# Reading a nanobody interface with a complex I assembly factor

The target is NADH dehydrogenase [ubiquinone] 1 alpha subcomplex assembly factor 3 from Rhodospirillales, or possibly one domain of it.

Target sequence: MSLDISPEIPVGRQIIQRYGECRFVISELLYKCPVVVFSNKTNIWDVTLLPNDESILGLIPIILDEGHVDLLLLGCGEVISPLTENIRSEFKKKNIIVENMDTGAACRTFNVLIAEDRRVAAALIPVN

Starting binder, a nanobody (VHH) of 112 residues: EVQLVESGGGLVQAGGSLRLSCVASGIENLDHQMAWYRQPPGNERDWVATIGEKNTYYADSVKGRFTVSRDNAKNTLYLQMNSLEPEDTATYYCWDNKYQIWGQGTLVTVSS

Predicted complex (target, then binder):
């Protein structure tokens, strides 16, 4: 016997279904580029695969335009640079906590938090 | 009401070209993310090309042969398809990421 203990995802919510091989499948749509995933849609994040501090700070207006979130998961690909205190402070000024992790961890964490109806976004760099 | 209507599909011989159009109605502008997908007969829907605010992105299978573009004054998204191959045979769909809607599709058949 088995019991499905997976949390149910509300209708209309984004679900990151696959990652790797330099792509994502998110709610049935394929992306071969960096993305920002919100609860209700996914946008292209027009950055290189090695985003700099300015590209990361550029997420603030993107997040605010799409609706505020409490937490940003930053999946920095295969090479993760520590976030400077200046970057964390700029997000904190807008009441956004940033969690820096590898892309796979960010994908999995996003799905869990969305299932819990949390106000979260994930900015993701594709990985192999 | 927001609607996408594709056109420009048809029968073409291998090596030929077609230009698909996707006219958006009920939308003030097309400066947001849009995309083309295609569904070959009996297969899953495949991504073809995406146009973002700054950049365009292509599936490896069409890179160098297809070009996505838009004319915001006409509320129209385009897909220029050159050097067509029989493997390009599919129903092509327009996708608007902001409104989360599909067009009805336009059939492209490439004969050898």
């Amino acid at each position: 016997m088995s019991l499905d203990i997976s949390p149910e995802i509300p209708v209309g919510r984004q679900i990151i279904q696959r990652y790797g091989e330099c792509r994502f499948v998110i709610s049935e749509l394929l992306y071969k580029c960096p993305v920002v995933v919100f609860s209700n849609k996914t946008n292209i994040w027009d950055v290189t695969l090695l985003p700099n501090d300015e590209s990361i700070l550029g997420l603030i207006p993107i997040i605010l335009d799409e609706g505020h979130v409490d937490l940003l998961l930053l999946g920095c690909g295969e090479v993760i640079s520590p976030l400077t205190e200046n970057i964390r402070s700029e997000f904190k000024k807008k009441n956004i906590i940033v969690e820096n992790m590898d892309t796979g961890a960010a994908c999995r964490t996003f799905n869990v938090l969305i299932a819990e109806d949390r106000r979260v976004a994930a900015a993701l760099i594709p990985v192999n | 009401e927001v609607q996408l209507v594709e056109s420009g599909g048809g029968l073409v011989q291998a090596g030929g070209s077609l230009r698909l159009s996707c006219v958006a109605s009920g939308i003030e502008n097309l400066d947001h993310q849009m995309a083309w997908y295609r569904q070959p007969p009996g297969n899953e829907r495949d991504w073809v090309a995406t146009i973002g605010e700054k950049n365009t992105y292509y599936a490896d299978s069409v890179k160098g042969r297809f070009t996505v573009s838009r004319d915001n004054a006409k509320n129209t998204l385009y897909l220029q398809m050159n050097s067509l191959e029989p493997e390009d045979t599919a129903t092509y769909y327009c996708w608007d990421n902001k409104y989360q809607i599909w067009g009805q599709g336009t059939l492209v058949t490439v004969s050898s």

Numbering runs sequentially along each chain and follows no antibody scheme. The site on the target consists mostly of strand residues: R18, V25, L29 to K32, and T42 to I44. Loops supply Q14, E28, C33, N40, K41 and D46, and a helix supplies E66.

Every structure and outcome here is computed by a prediction model, with nothing measured in a laboratory. Each trial alters the best design so far, which we call the baseline. At first that is the starting nanobody, which the model cannot place on the target with confidence.

## CDR3 and the target around K41

Problem 1. Is a variant carrying both K98E and Y99R in the binder's CDR3 predicted to bind more tightly than the baseline?

Solution. Yes, it is, and both changes are carried forward. The nanobody now takes a definite position, with its E98 forming a salt bridge to target K41, although it also lies near the like charge of target E66. Binder R99 makes no steady contact. Replacing a positive charge with a negative one beside a lysine is a plausible reason for the gain, but this trial cannot divide the credit between the changes.

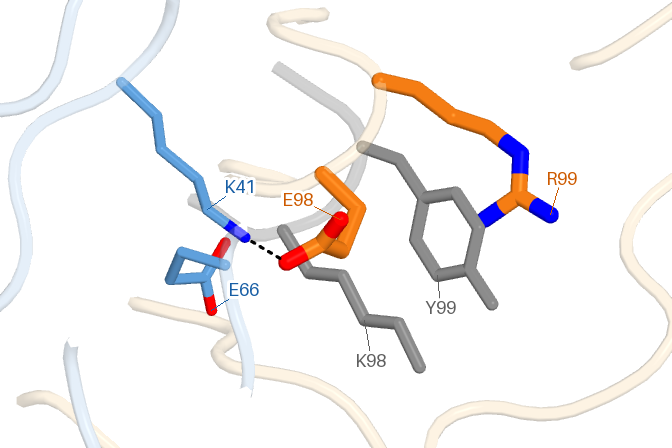
K98E and Y99R with target K41 and E66, showing old side chains in gray, new ones in orange and target residues in blue. Each close-up shows one of several predicted models, with close polar atoms joined by dashes; the description keeps to bonds found in a majority of the models.

Problem 2. What does N97D, next door in CDR3, do to predicted affinity?

Solution. It reduces it sharply. Binder N97 hydrogen-bonds to target N43, whereas with D97 the model finds no reliable arrangement. Aspartate has nearly the shape of asparagine, but it is charged and cannot donate a hydrogen bond, so the neutral amide seems to matter.

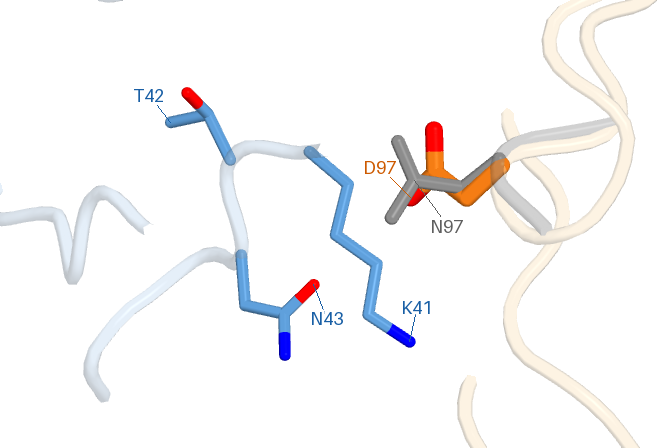
N97D laid onto the baseline's pose, with target K41, T42 and N43.

Problem 3. Would E98A be expected to raise or lower binding?

Solution. Lower it, most likely, and by a lot. Alanine cannot make the salt bridge to target K41, and the placement becomes uncertain. Because binder R99 is still present, we learn that E98 matters in its own right, despite the nearby target E66.

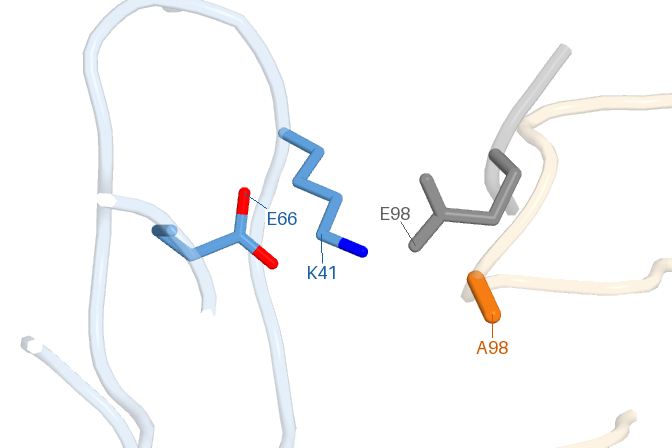
E98A with target K41 and E66.

Problem 4. Is Q100S, also in CDR3, predicted to improve on the baseline?

Solution. No, it is a large step backward. Binder Q100 rests against target K41, and the serine variant has no dependable pose. Serine is also polar, but may be too short to reach the lysine.

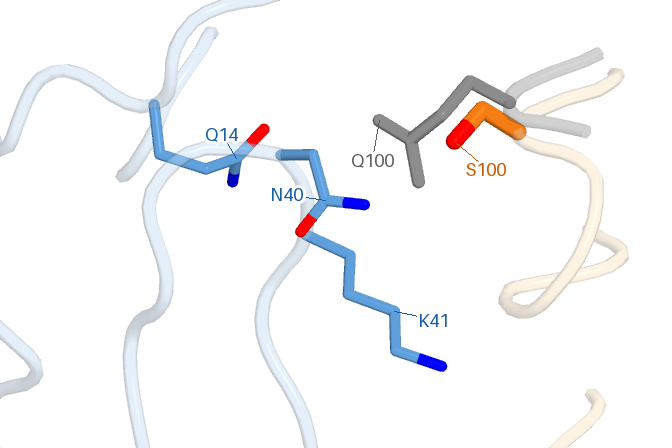
Q100S with target Q14, N40 and K41.

## CDR2 and CDR3 along target K41 to I44

Problem 5. Can a variant with Y57R in CDR2 out-bind the baseline in the model?

Solution. No, it falls far short. The ring of binder Y57 lies against target I44, and with arginine the complex is no longer clearly defined. A flexible, charged side chain is probably a poor substitute for a ring on this hydrophobic surface.

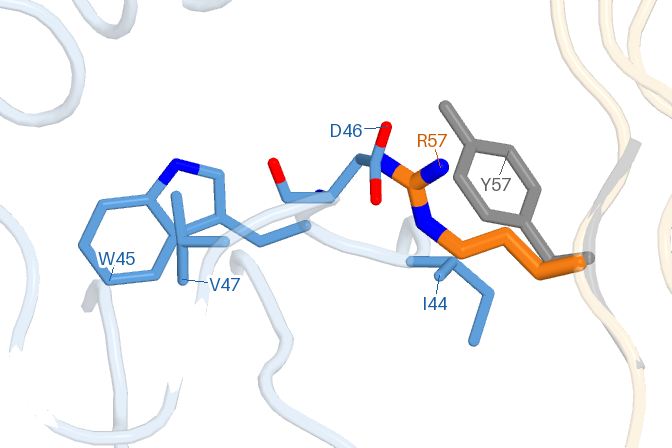
Y57R laid onto the baseline's pose, with target I44, W45, D46 and V47.

Problem 6. Would you keep or drop a variant that combines Y57H with N97S?

Solution. Drop it; predicted binding suffers badly. The pair alters both the ring on target I44 and the hydrogen bond partner of target N43, and no trustworthy pose remains. Both replacements are smaller than the originals, and either or both could be responsible.

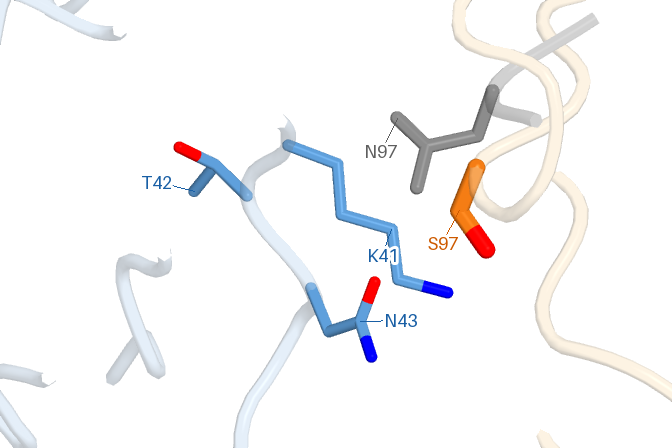
N97S with target K41, T42 and N43.

Problem 7. Is the Q100Y variant predicted to bind more tightly than the baseline?

Solution. No, modelled binding is much weaker. Where glutamine lies along target K41, tyrosine leaves the model unsure of the docking. With a small residue and a bulky one both faring poorly, the position appears to need something particular to glutamine.

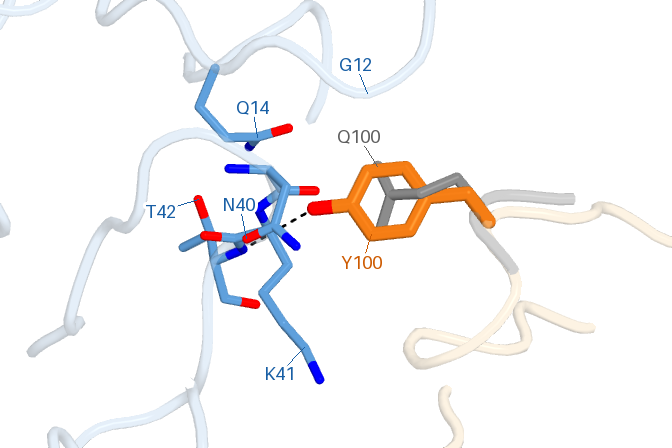
Q100Y with target Q14, N40, K41 and T42.

Problem 8. What does Y57W do to computed affinity?

Solution. It reduces it, though the setback is less severe than with arginine. The tyrosine contact with target I44 again gives way to an uncertain placement. An aromatic ring alone is apparently not enough, and the larger indole may fit poorly.

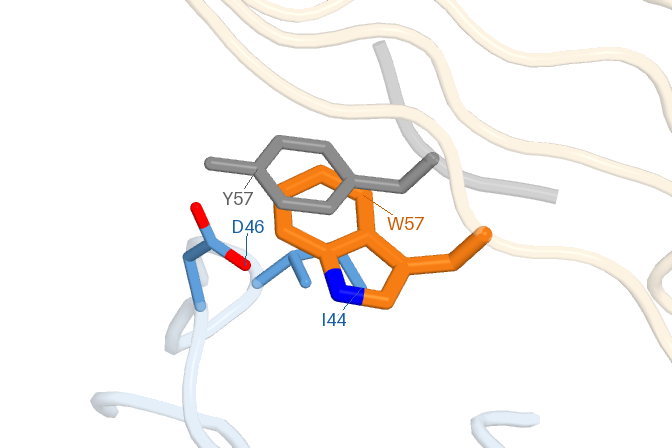
Y57W with target I44 and D46.

Problem 9. Would E53K, a charge reversal in CDR2, be expected to raise or lower binding?

Solution. Raise it, most likely, and K53 joins the baseline. Neither glutamate nor lysine here touches the target consistently. Elsewhere, binder Q33 gains a hydrogen bond to the backbone of target T42. The effect may be indirect, through loop shape or overall charge, but the contacts do not establish how.

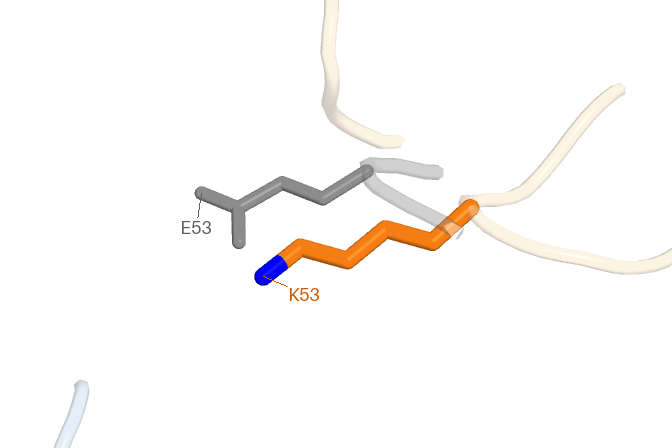
E53K, with no target residue close enough to be drawn.

## The base of CDR3 and target L29

Problem 10. Is W95M predicted to be an improvement on the baseline?

Solution. Yes, it is an improvement, and M95 is carried forward. Binder W95 presses against target L29, while methionine has no lasting target contact. The framework, however, gains contacts: binder Y37 now packs against target Y31 and hydrogen-bonds to it, and binder E44 forms a salt bridge with target R18. In exchange, binder Q33 loses its packing against target N43 and its hydrogen bonds to the backbone of target T42 and I44. Removing the bulky tryptophan may let the nanobody settle with its framework closer to the target.

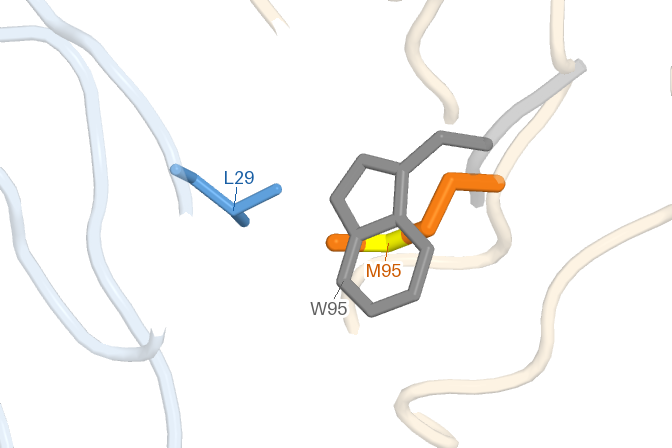
W95M with target L29.

## CDR2 and the target around I44 and D46

Problem 11. Can the Y57D variant out-bind the baseline in the prediction?

Solution. No, it falls short by a wide margin. In this baseline, binder Y57 lies against both I44 and D46 of the target. Aspartate gives up that packing and puts a negative charge near target D46, so repulsion probably adds to the cost of losing the ring.

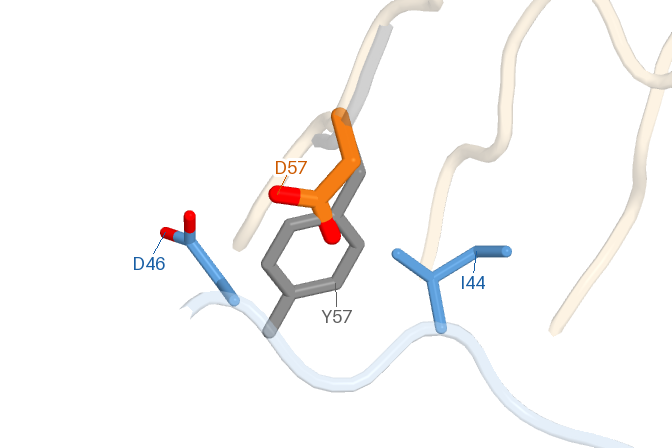
Y57D with target I44 and D46.

Problem 12. Would you keep or drop Y57T together with M95Y?

Solution. Drop it; expected binding falls steeply, and the model cannot settle on a pose. Threonine removes the ring from target I44 and D46, while tyrosine restores aromatic bulk where binder M95 has no steady contact. Earlier trials make both changes suspect, but this one isolates neither.

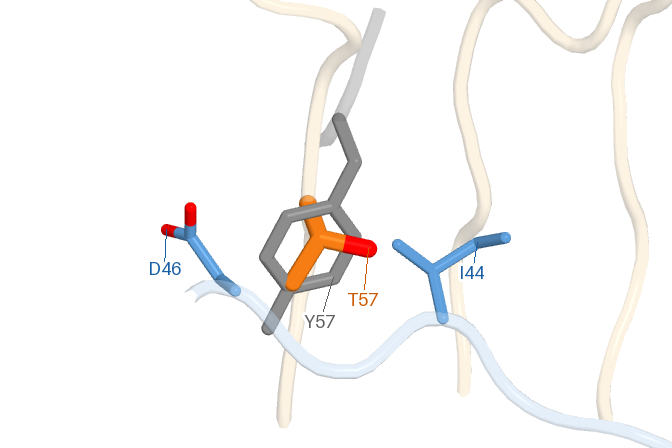
Y57T with target I44 and D46.

Problem 13. Does the model have the Y57F variant binding more tightly than the baseline?

Solution. No, predicted binding is far weaker. Phenylalanine still packs against target I44 and D46, but elsewhere the binder's own D46 loses a salt bridge to target K32. Only a hydroxyl has been removed, so that group seems important, perhaps for positioning the binder. The local contacts do not explain so large a loss.

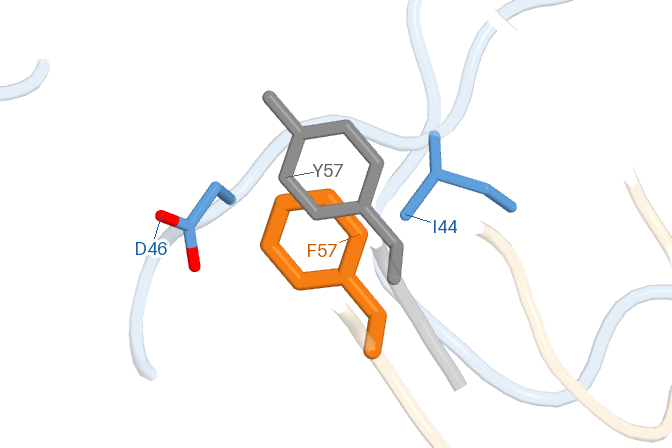
Y57F with target I44 and D46.

Problem 14. What does K54E, a charge reversal in CDR2, do to predicted affinity?

Solution. It raises it, and E54 enters the baseline. Neither side chain makes steady contact with the target, so the contacts offer no explanation. Notice that the opposite reversal helps at binder position 53, which argues against a simple preference for more positive or more negative charge.

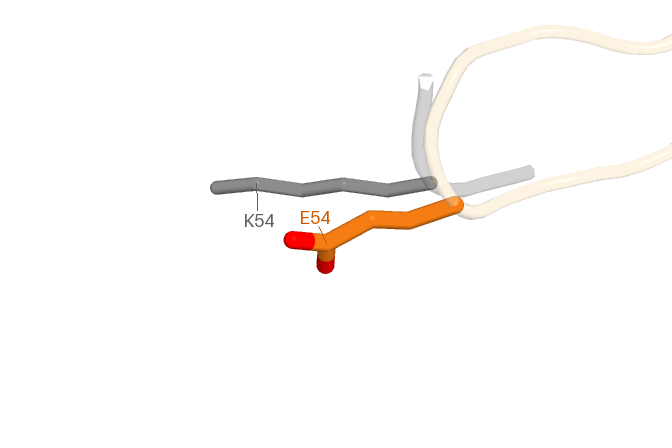
K54E, with no target residue close enough to be drawn.

## The target's T42 to I44 strand and its neighboring loop

Problem 15. Would N97Y in CDR3 be expected to raise or lower binding?

Solution. Lower it greatly, in all likelihood. Binder N97 now hydrogen-bonds to both target N43 and the backbone of target T42, whereas the tyrosine variant cannot be placed reliably. A large ring probably cannot reproduce the bonds of a compact amide, which agrees with the reading of N97D.

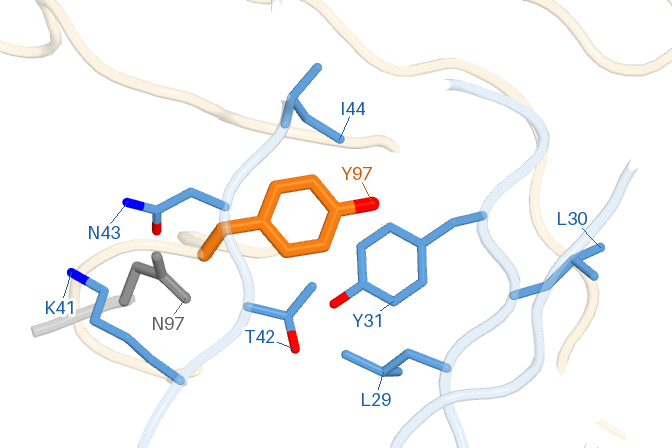
N97Y with target L29 to Y31 and K41 to I44.

Problem 16. Is T50D in CDR2 predicted to improve on the baseline?

Solution. No, it is a major step backward. Binder T50 only grazes target I44, yet with aspartate the pose becomes doubtful. A charge beside a hydrophobic side chain may be costly, or threonine may support the binder's own structure.

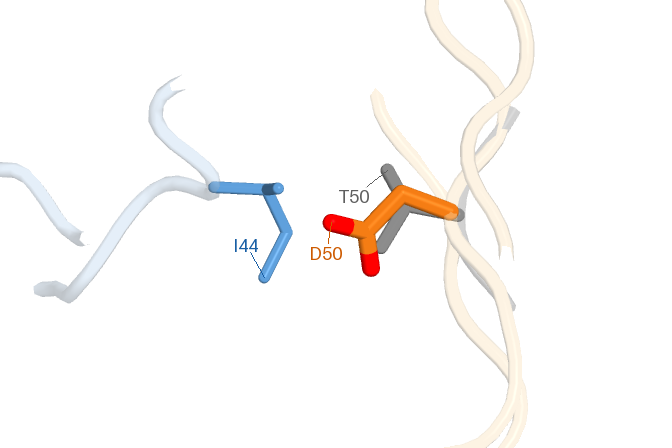
T50D laid onto the baseline's pose, with target I44.

Problem 17. Can a variant with Q100R in CDR3 be expected to out-bind the baseline?

Solution. No, it falls far short. Glutamine packs against target K41, while the arginine variant has no convincing placement. Repulsion from the lysine could contribute, but uncharged serine and tyrosine also do badly. The explanation covering all three is a likely need for glutamine's length and neutral amide.

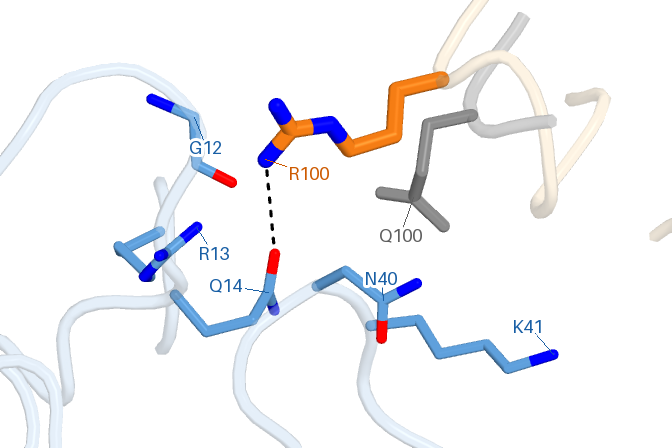
Q100R with target R13, Q14, N40 and K41.

## The interface as a whole

The best design is the one from trial 14, carrying E53K, K54E, W95M, K98E and Y99R. It is predicted to bind far better than the starting nanobody, and its interface is modelled with confidence.

Final sequence: EVQLVESGGGLVQAGGSLRLSCVASGIENLDHQMAWYRQPPGNERDWVATIGKENTYYADSVKGRFTVSRDNAKNTLYLQMNSLEPEDTATYYCMDNERQIWGQGTLVTVSS

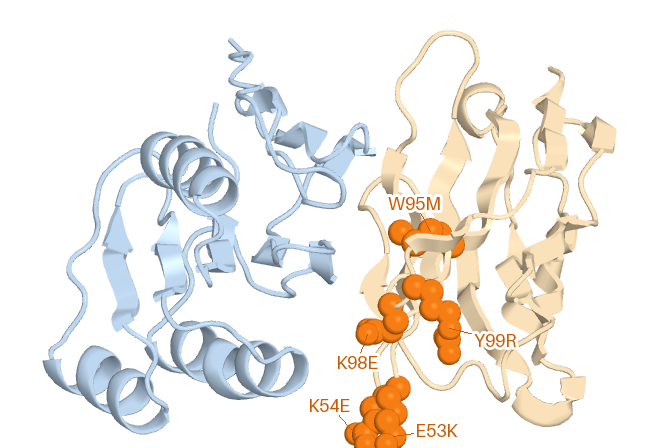
The whole final complex, with the target in pale blue, the binder in pale orange and the side chains that differ from the start as orange spheres.

What, then, does this target want from a binder? The predictions favor a framework that lies along the target's L29 to K32 strand. Binder R45 and W47 form backbone-to-backbone hydrogen bonds with target L30, against which binder D46 also rests. Binder Y37, R45 and W102 gather around target L29, and binder W47 covers target Y31, C33 and I44. Binder Y37 packs and hydrogen-bonds with target Y31, and binder E44 pairs with target R18. No trial changes these framework residues, so their roles rest on the modelled structure alone.

In the binder's loops, the predictions favor asparagine at 97 for hydrogen bonds to target T42 and N43, glutamate at 98 for the salt bridge to target K41, and glutamine at 100 to lie against that lysine. At 57 they favor tyrosine, hydroxyl included, against target I44 and D46. They also prefer methionine to tryptophan at 95, along with lysine at 53 and glutamate at 54, although none of these three steadily touches the target.

The predictions argue against acidic side chains at binder positions 50, 57 and 97, against removing the acid at 98, and against shrinking or enlarging Q100. Even substitutions as conservative as N97D and Y57F carry a large predicted cost.